The target is a FAD-binding PCMH-type domain-containing protein from Pseudomonadota.

Target sequence: MGDLQVRNRGTIGGSVANNDPAADYPAASLALGATINTDQRSISADDFFTGLFETALGEGEIVTSVSFPTPDKAAYVKFPNPATRYALVGVFVASGSDGVRVAVTGAGQNGVFRAEALESTLNGNFSANALDGVSVSPDGLATDIHAAADYRAHLIGVMAKRAVDACS

Starting nanobody, numbered sequentially along the chain: QVQLQESGGGLVQPGGSLRLSCAASGSISRPFMMGWYRQVPGKERELVATITEDGFTNFADSARGRFTISRGNAKNTVYLQMNNLKPEDTAVYYCWSADLDEPDKETWGQGTQVTVSS

In silico complex, binder last:
Amino acid sequence: MGDLQVRNRGTIGGSVANNDPAADYPAASLALGATINTDQRSISADDFFTGLFETALGEGEIVTSVSFPTPDKAAYVKFPNPATRYALVGVFVASGSDGVRVAVTGAGQNGVFRAEALESTLNGNFSANALDGVSVSPDGLATDIHAAADYRAHLIGVMAKRAVDACS
Amino acid sequence: QVQLQESGGGLVQPGGSLRLSCAASGSISRPFMMGWYRQVPGKERELVATITEDGFTNFADSARGRFTISRGNAKNTVYLQMNNLKPEDTAVYYCWSADLDEPDKETWGQGTQVTVSS
Repeated sequence: MGDLQVRNRGTIGGSVANNDPAADYPAASLALGATINTDQRSISADDFFTGLFETALGEGEIVTSVSFPTPDKAAYVKFPNPATRYALVGVFVASGSDGVRVAVTGAGQNGVFRAEALESTLNGNFSANALDGVSVSPDGLATDIHAAADYRAHLIGVMAKRAVDACS
Repeated sequence: QVQLQESGGGLVQPGGSLRLSCAASGSISRPFMMGWYRQVPGKERELVATITEDGFTNFADSARGRFTISRGNAKNTVYLQMNNLKPEDTAVYYCWSADLDEPDKETWGQGTQVTVSS
């Protein structure tokens, strides 16, 4: 098959190109440290997602492939939204040779982001217990009819612990 | 499988109060999240309030300040205290639960009618 699955090595063409609102592929791209290849250049995942429904792509520029480094450990956990079946918060944790990356989707005002405070803690001690007492800031998180920003911040912390446990 | 049993609905005058109760039973004794949604005929089910096992709460704007949500000591029961009720609070109120380990296994109660009318 020409289309590589989201496993350790693969291409997630159309979903990444559109900054797909399904949200799983942007979180995977950030957490795994992917390289997004276009018909013109290569862009790191860290530089690719520039805002809600916004990417670094120029007019007419097309994503041709996405290259995923192989992590030592990775897991993705979603919290459901009973009204919409889309995730309210998704947390993707990956640990590899370059350290720990934690990507959050569904919760940010500007789309997918890295939770750097959680990354710093987990780089020191990769365990769910290390996250006890770590506070996730509600700054920059969405408030809407489904959940307030402080509720989303709480869920991010809980789900990060769950994702770390799932890596074991 | 989790089962949810609601109680406490009924007819009340504007300005009155009701307390809804919901008990979870079955294979998951302490769902991570429990709460209440409501539905007016012809409209979609909407959030009222939810609460996590560790006590963190989320409220719809229409409920904030008038309603409170709590869990019993065993964490298998959720309560919704509704004060200063208004005719627009008339709806079927559904208990809801979900667990993070198995997010596809959310559960809904059968619903209890709340009617606010002179």

All structures and outcomes here are computed rather than measured, with each effect inferred by comparing predicted interfaces.

Problem: The starting nanobody is the template, and its Asp101 in CDR3 forms a salt bridge with the target's Arg162. What does the substitution D101S do?

Solution: The candidate ranks worse, and the model cannot place it reliably. Serine is short and uncharged, so losing the salt bridge is the likely cost.

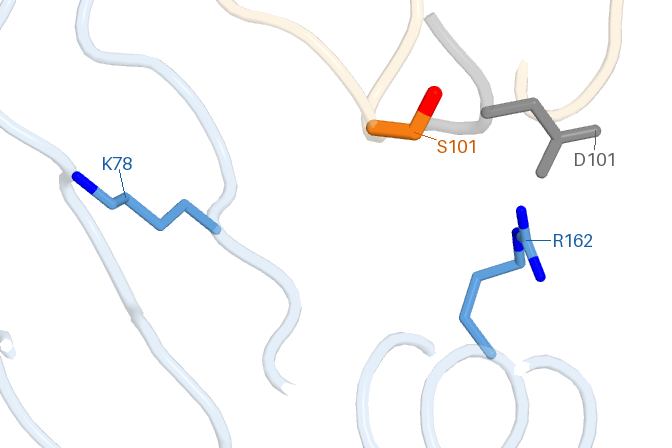
D101S near the target's Lys78 and Arg162, overlaid on the template's pose, with the old side chain gray, the new one orange and target residues blue. Dashes in these pictures mark polar contacts in a single prediction; the text goes by what most predictions agree on, which may be fewer bonds.

Problem: Phe32 in CDR1 rests against the target's Val158, while Thr57 in CDR2 grazes its Tyr151. How do F32N and T57M fare together?

Solution: They underperform in silico, leaving the binding mode uncertain. A small polar amide may be a poor partner for valine, though either substitution could be responsible.

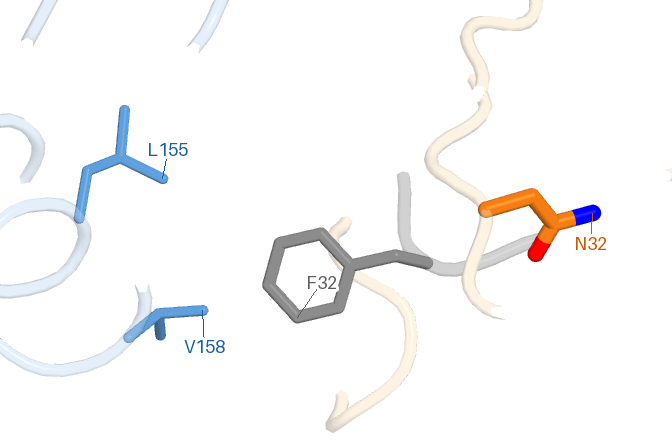
F32N with the target's Leu155 and Val158.

Problem: What if D101K puts a positive charge where the binder's aspartate pairs with the target's Arg162?

Solution: This is expected to reduce affinity, and no dependable pose emerges. Lysine could repel the arginine, but neutral serine also loses ground, so the missing acid may be explanation enough.

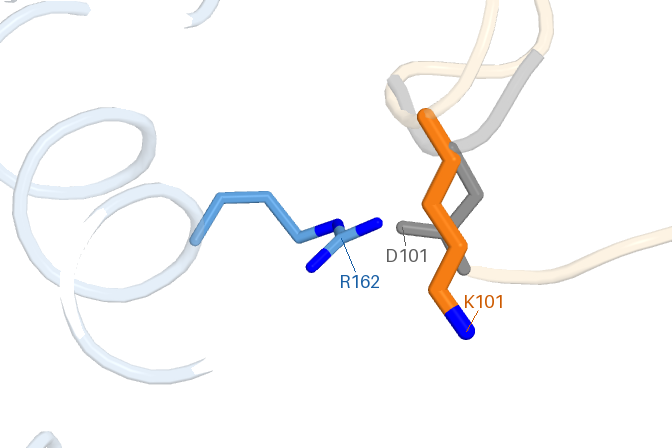
D101K beside the target's Arg162, overlaid on the template's pose.

Problem: In CDR2, Thr52 contacts the target's Tyr151, and Asp54 hydrogen-bonds to its His154. Asn58 bonds to the target backbone at His146 and Ala148 while touching Ala147 and Tyr151. What follows from T52L, D54Y and N58L?

Solution: The candidate is less likely to bind, by the model, and its position is unresolved. Leucine cannot reproduce the hydrogen bonds of Asn58, and tyrosine is much bulkier than Asp54. Either change might mask the effect of T52L.

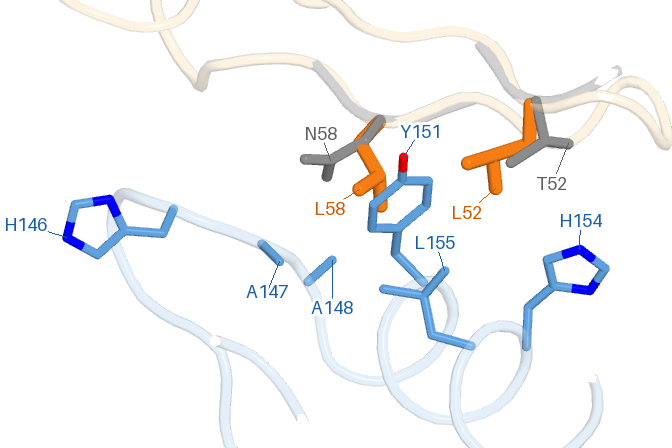
N58L and T52L on the template's pose, with the target's His146, Ala147, Ala148, Tyr151, His154 and Leu155.

Problem: Ile28 in CDR1 has no lasting contact with the target, while Phe56 in CDR2 lies against its Asp150, Tyr151 and His154. How does a candidate with I28T and F56I compare?

Solution: It ranks worse and lacks a trustworthy pose. F56I is the likelier cause, since a branched side chain probably covers this stretch of helix less well than a flat ring.

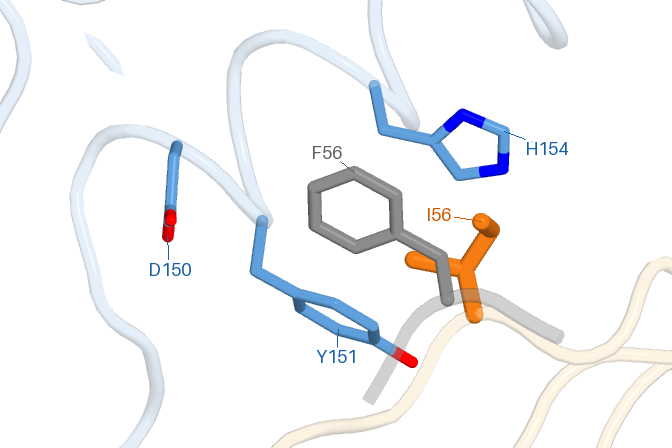
F56I with the target's Asp150, Tyr151 and His154.

Problem: Phe32 touches the target's Val158, while Thr50 and Asp54 in CDR2 hydrogen-bond to its Tyr151 and His154, respectively. What is the effect of F32Y, T50D and D54L?

Solution: Predicted affinity falls, with no clear docking arrangement. Leu54 cannot hydrogen-bond through its side chain, and Asp50 may bury a charge, but the contributions cannot be separated.

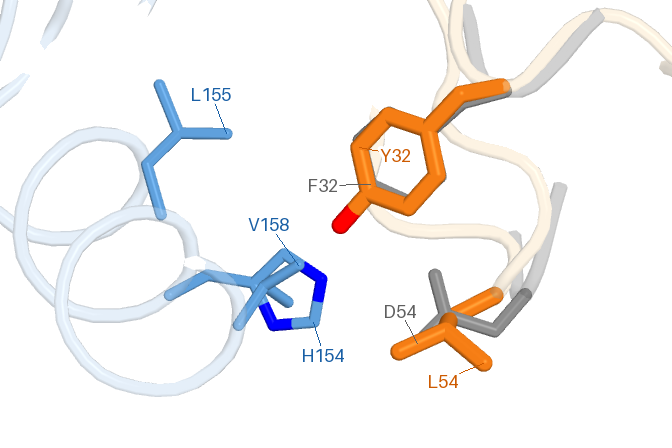
F32Y and D54L on the template's pose, near the target's His154, Leu155 and Val158.

Problem: F32I alters the contact with the target's Val158, and D54N neutralizes the partner of its His154. P103H replaces a CDR3 proline that skims the target's Lys78 and Pro80. How does the combination do?

Solution: It underperforms in silico, and the model settles on no firm pose. Isoleucine stays hydrophobic and asparagine can still hydrogen-bond, so shape, charge or the proline's rigidity may matter here.

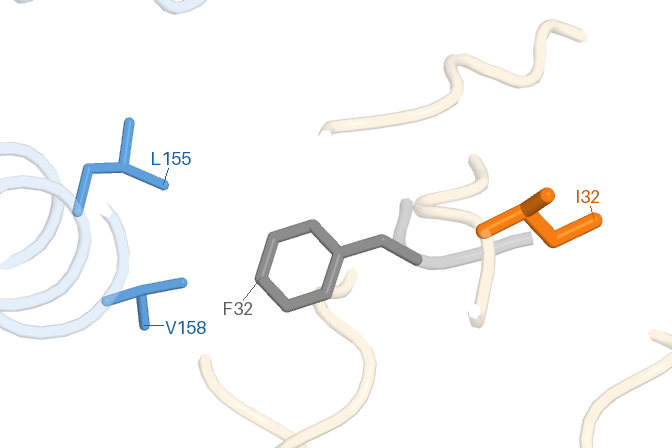
F32I on the template's pose, near the target's Leu155 and Val158.

Problem: Met33 in CDR1 sits against the target's Phe79 and Tyr151. What happens with M33E?

Solution: The candidate ranks better and becomes the template. Glu33 still contacts both rings and adds a hydrogen bond to Tyr151. Glutamate has roughly methionine's reach, so it probably preserves the packing while giving the tyrosine hydroxyl a partner. Because this substitution comes alone, the gain belongs to it.

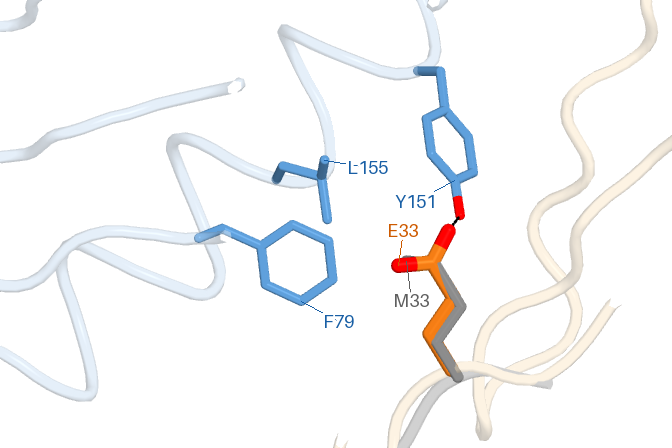
M33E with the target's Phe79, Tyr151 and Leu155.

Problem: Thr52 leans on the target's Tyr151, and Asp104 in CDR3 just reaches its Lys78. How do T52K and D104G affect the new template?

Solution: The candidate is far less likely to bind, by the model, and cannot be positioned with confidence. Lysine may force a long, charged side chain into a largely hydrophobic spot, while glycine may loosen CDR3.

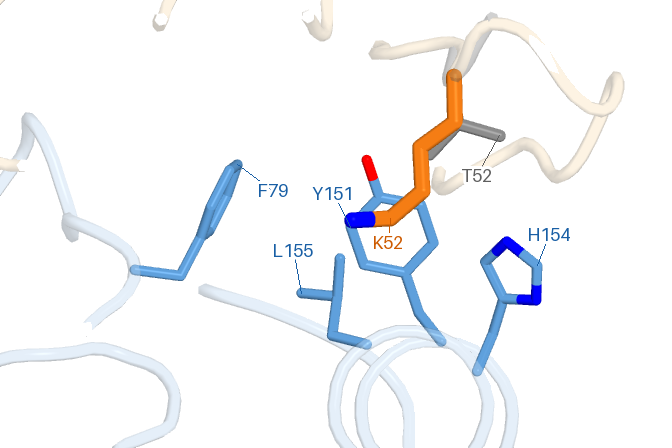
T52K on the template's pose, among the target's Phe79, Tyr151, His154 and Leu155.

Problem: In this template, Phe32 contacts the target's Phe79, Leu155 and Val158, and Thr50 hydrogen-bonds to its Tyr151. Leu100 in CDR3 touches the target's Arg162 and bonds to it through the backbone. What do F32R, T50M and L100D bring?

Solution: The ranking is about the same, and the template stays. Arg32 lies against Arg162 despite their like charges, Met50 packs against Tyr151, and Asp100 makes no lasting contact. Elsewhere, Glu33 gains a salt bridge to Arg162 and Thr52 meets the target's His154. The gains and losses may simply cancel.

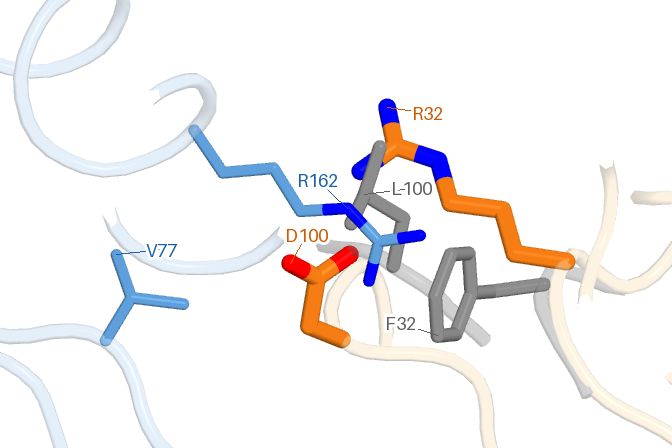
L100D and F32R with the target's Val77 and Arg162, the old binder overlaid on the new pose.

Problem: Thr52 contacts the target's Tyr151, and Asp104 brushes its Lys78. What comes of T52L with D104E?

Solution: This candidate outperforms the template in silico and replaces it. Leu52 touches the target's Leu155 as well as Tyr151. Glu104 has no stable partner, and framework Trp108 loses contact with the target's Pro82. Wider hydrophobic packing by Leu52 is the plausible gain, which would suggest that the earlier candidate with T52L suffered from its other substitutions.

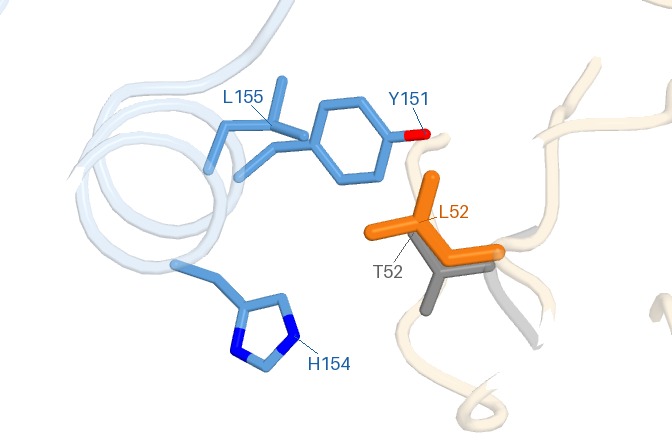
T52L with the target's Tyr151, His154 and Leu155.

Problem: Pro31 in CDR1 and Asp99 in CDR3 have no consistent target contacts, while Phe56 covers the target's Asp150, Tyr151 and His154. How do P31I, F56V and D99Y fare?

Solution: They are expected to reduce affinity. Val56 keeps Tyr151 and His154 but misses Asp150, and neither Ile31 nor Tyr99 finds a partner. Pro103 and Trp108 gain contacts with the target's Lys78 and Pro82, respectively, but Asp101 loses its salt bridge to the target's Arg162. That loss and the smaller side chain at 56 probably outweigh the gains.

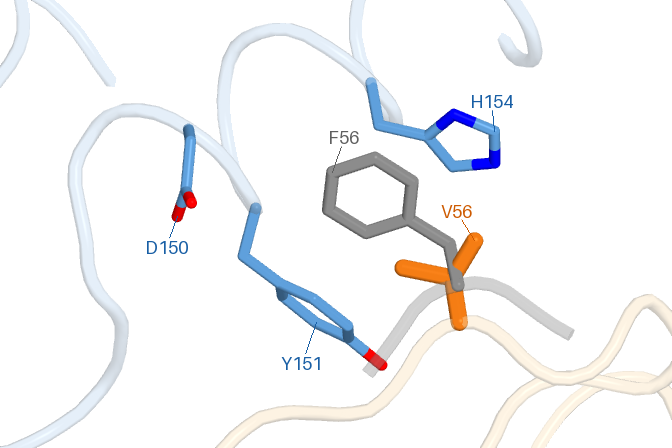
F56V with the target's Asp150, Tyr151 and His154.

Problem: Thr57 grazes the target's Tyr151. In CDR3, Pro103 rests on the target's Pro80, and Glu106 only just touches its Pro82. What results from T57L, P103L and E106D?

Solution: The candidate is more likely to bind, by the model, and becomes the template. Leu103 nestles against the target's Phe79, Met159 and Arg162, and Asp106 forms a salt bridge with its Arg85. Leu57 remains marginal. Trp96 gains contact with Phe79, Glu104 meets Pro80, and the Leu100 backbone bonds to Arg162.

In exchange, Thr50 loses its hydrogen bond to Tyr151, Asn58 loses its bond to the target's Ala148, and Leu100 leaves Met159. The new packing and charge pairing in CDR3 probably drive the improvement, though no substitution is isolated.

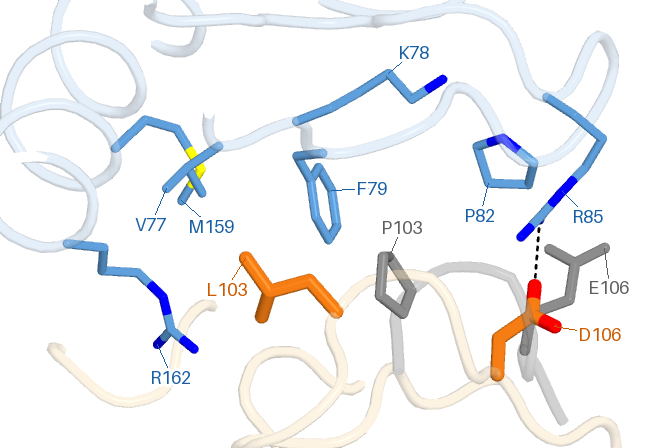
P103L and E106D with the target's Val77, Lys78, Phe79, Pro82, Arg85, Met159 and Arg162.

Problem: Thr50 now has no regular target contact. Asn58 bonds to the target's His146 backbone and touches its Ala147 and Tyr151. Glu104 contacts the target's Pro80 and makes a backbone hydrogen bond with its Arg85. What do T50F, N58Y and E104P do?

Solution: The candidate ranks far worse, with no reliable pose. The new rings may crowd the area around Tyr151, and proline, which restricts the backbone and lacks an amide hydrogen, may distort CDR3.

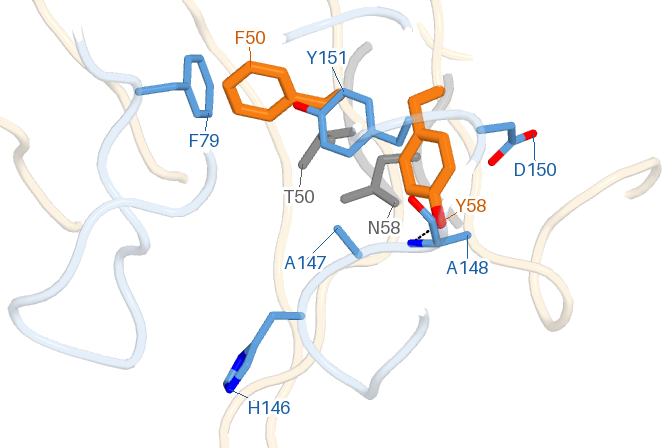
N58Y and T50F with the target's Phe79, His146, Ala147, Ala148, Asp150 and Tyr151.

Problem: Phe56 spans the target's Asp150, Tyr151 and His154, Leu103 meets its Phe79, Met159 and Arg162, and Asp106 pairs with its Arg85. How do F56I, L103Y and D106E compare?

Solution: A large drop in affinity is expected, and the binding mode is unclear. The ring at 56 is gone, tyrosine may be too large for the space leucine fills, and the longer acid may pair less well. Any of these could contribute.

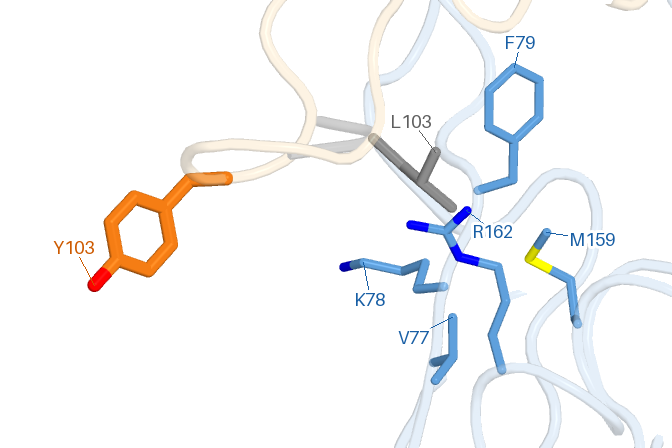
L103Y on the template's pose, with the target's Val77, Lys78, Phe79, Met159 and Arg162.

Problem: Asp54 bonds to the target's His154, Phe56 lies along its Asp150, Tyr151 and His154, and Asn58 bonds to its His146 backbone. What about D54M, F56H and N58D?

Solution: They underperform by a wide margin in silico, and no convincing pose appears. Methionine gives up the polar bond, histidine is a smaller and more polar ring, and Asp58 cannot donate a side-chain hydrogen bond. CDR2 probably loses its grip on the target.

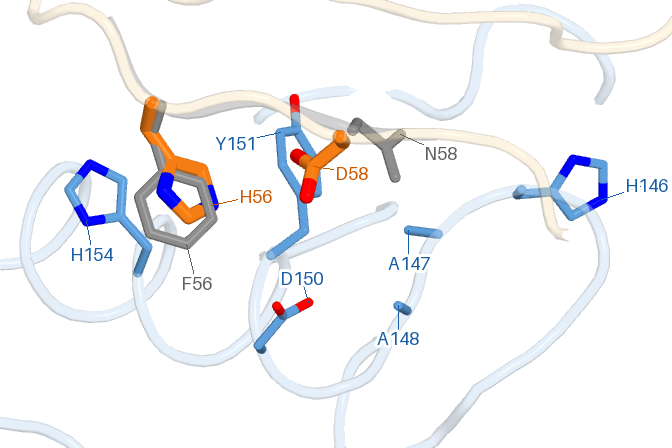
F56H and N58D on the template's pose, with the target's His146, Ala147, Ala148, Asp150, Tyr151 and His154.

Problem: Phe56 contacts the target's Asp150, Tyr151 and His154, while Asp101 now only skims its Arg162. What is the effect of F56L with D101Y?

Solution: The candidate ranks far worse. The pose shifts, Leu56 misses Asp150, and Tyr101 hardly reaches Arg162. Glu33 gains packing against Tyr151, but Phe32 leaves the target's Met159, and Glu104 loses its contacts with the target's Pro80 and Arg85. Poorer support at 56 may unsettle the wider interface, although losing the acid at 101 could also matter.

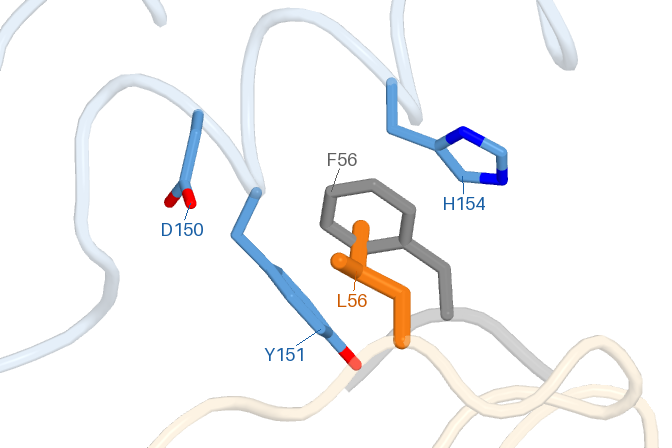
F56L with the target's Asp150, Tyr151 and His154.

Problem: Leu52 touches the target's Tyr151 and Leu155, next to where Phe56 covers its Asp150, Tyr151 and His154. How do L52V and F56L fare?

Solution: By the model, binding is much less likely, and the placement is uncertain. Both side chains shrink, which probably leaves gaps around Tyr151.

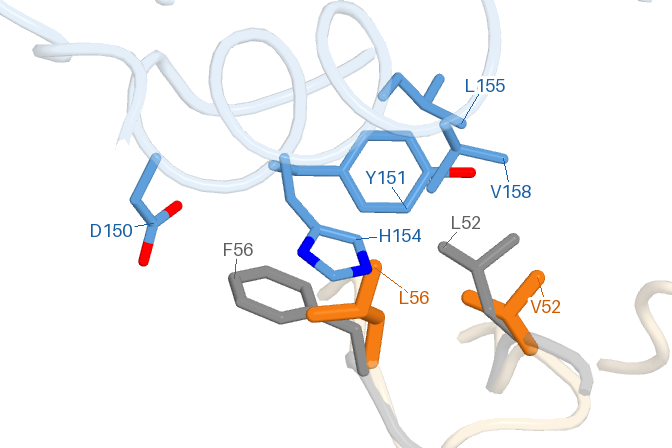
F56L and L52V on the template's pose, with the target's Asp150, Tyr151, His154, Leu155 and Val158.

The best design carries M33E, T52L, T57L, P103L, D104E and E106D. It ranks far better than the starting nanobody, and the model has moderate confidence in its interface.

Final sequence: QVQLQESGGGLVQPGGSLRLSCAASGSISRPFEMGWYRQVPGKERELVATILEDGFLNFADSARGRFTISRGNAKNTVYLQMNNLKPEDTAVYYCWSADLDELEKDTWGQGTQVTVSS

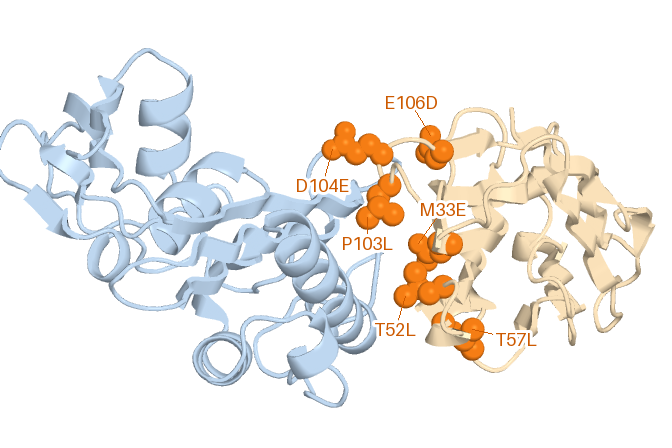
The final complex, with the target pale blue, the binder pale orange and side chains that differ from the start as orange spheres.

Around the target's Tyr151 and His154, the predictions favor close packing combined with well-placed hydrogen bonds. The binder's Glu33 bonds to Tyr151 and is the only gain traced to a single substitution. Leu52 bridges Tyr151 and Leu155, Phe56 supplies a broad aromatic face, Asp54 bonds to His154, and Asn58 bonds to the His146 backbone. Every candidate altering 54, 56 or 58 ranks worse, although each also carries other substitutions.

The target's patch around Phe79 and Met159 appears to suit hydrophobic side chains, supplied by the binder's Phe32, Trp96, Ala98 and Leu103. Nearby target arginines take polar partners: Arg85 pairs with Asp106 and the Glu104 backbone, and Arg162 with the Leu100 backbone. An acid at 101 is favored in the starting design, though it makes little contact in the final one.

The predictions argue against replacing the phenylalanine at 56, giving up the polar side chains at 54 and 58, or putting serine or lysine at 101. With the caution due to combined substitutions, they also disfavor lysine or valine at 52, tyrosine at 103, and glycine or proline at 104.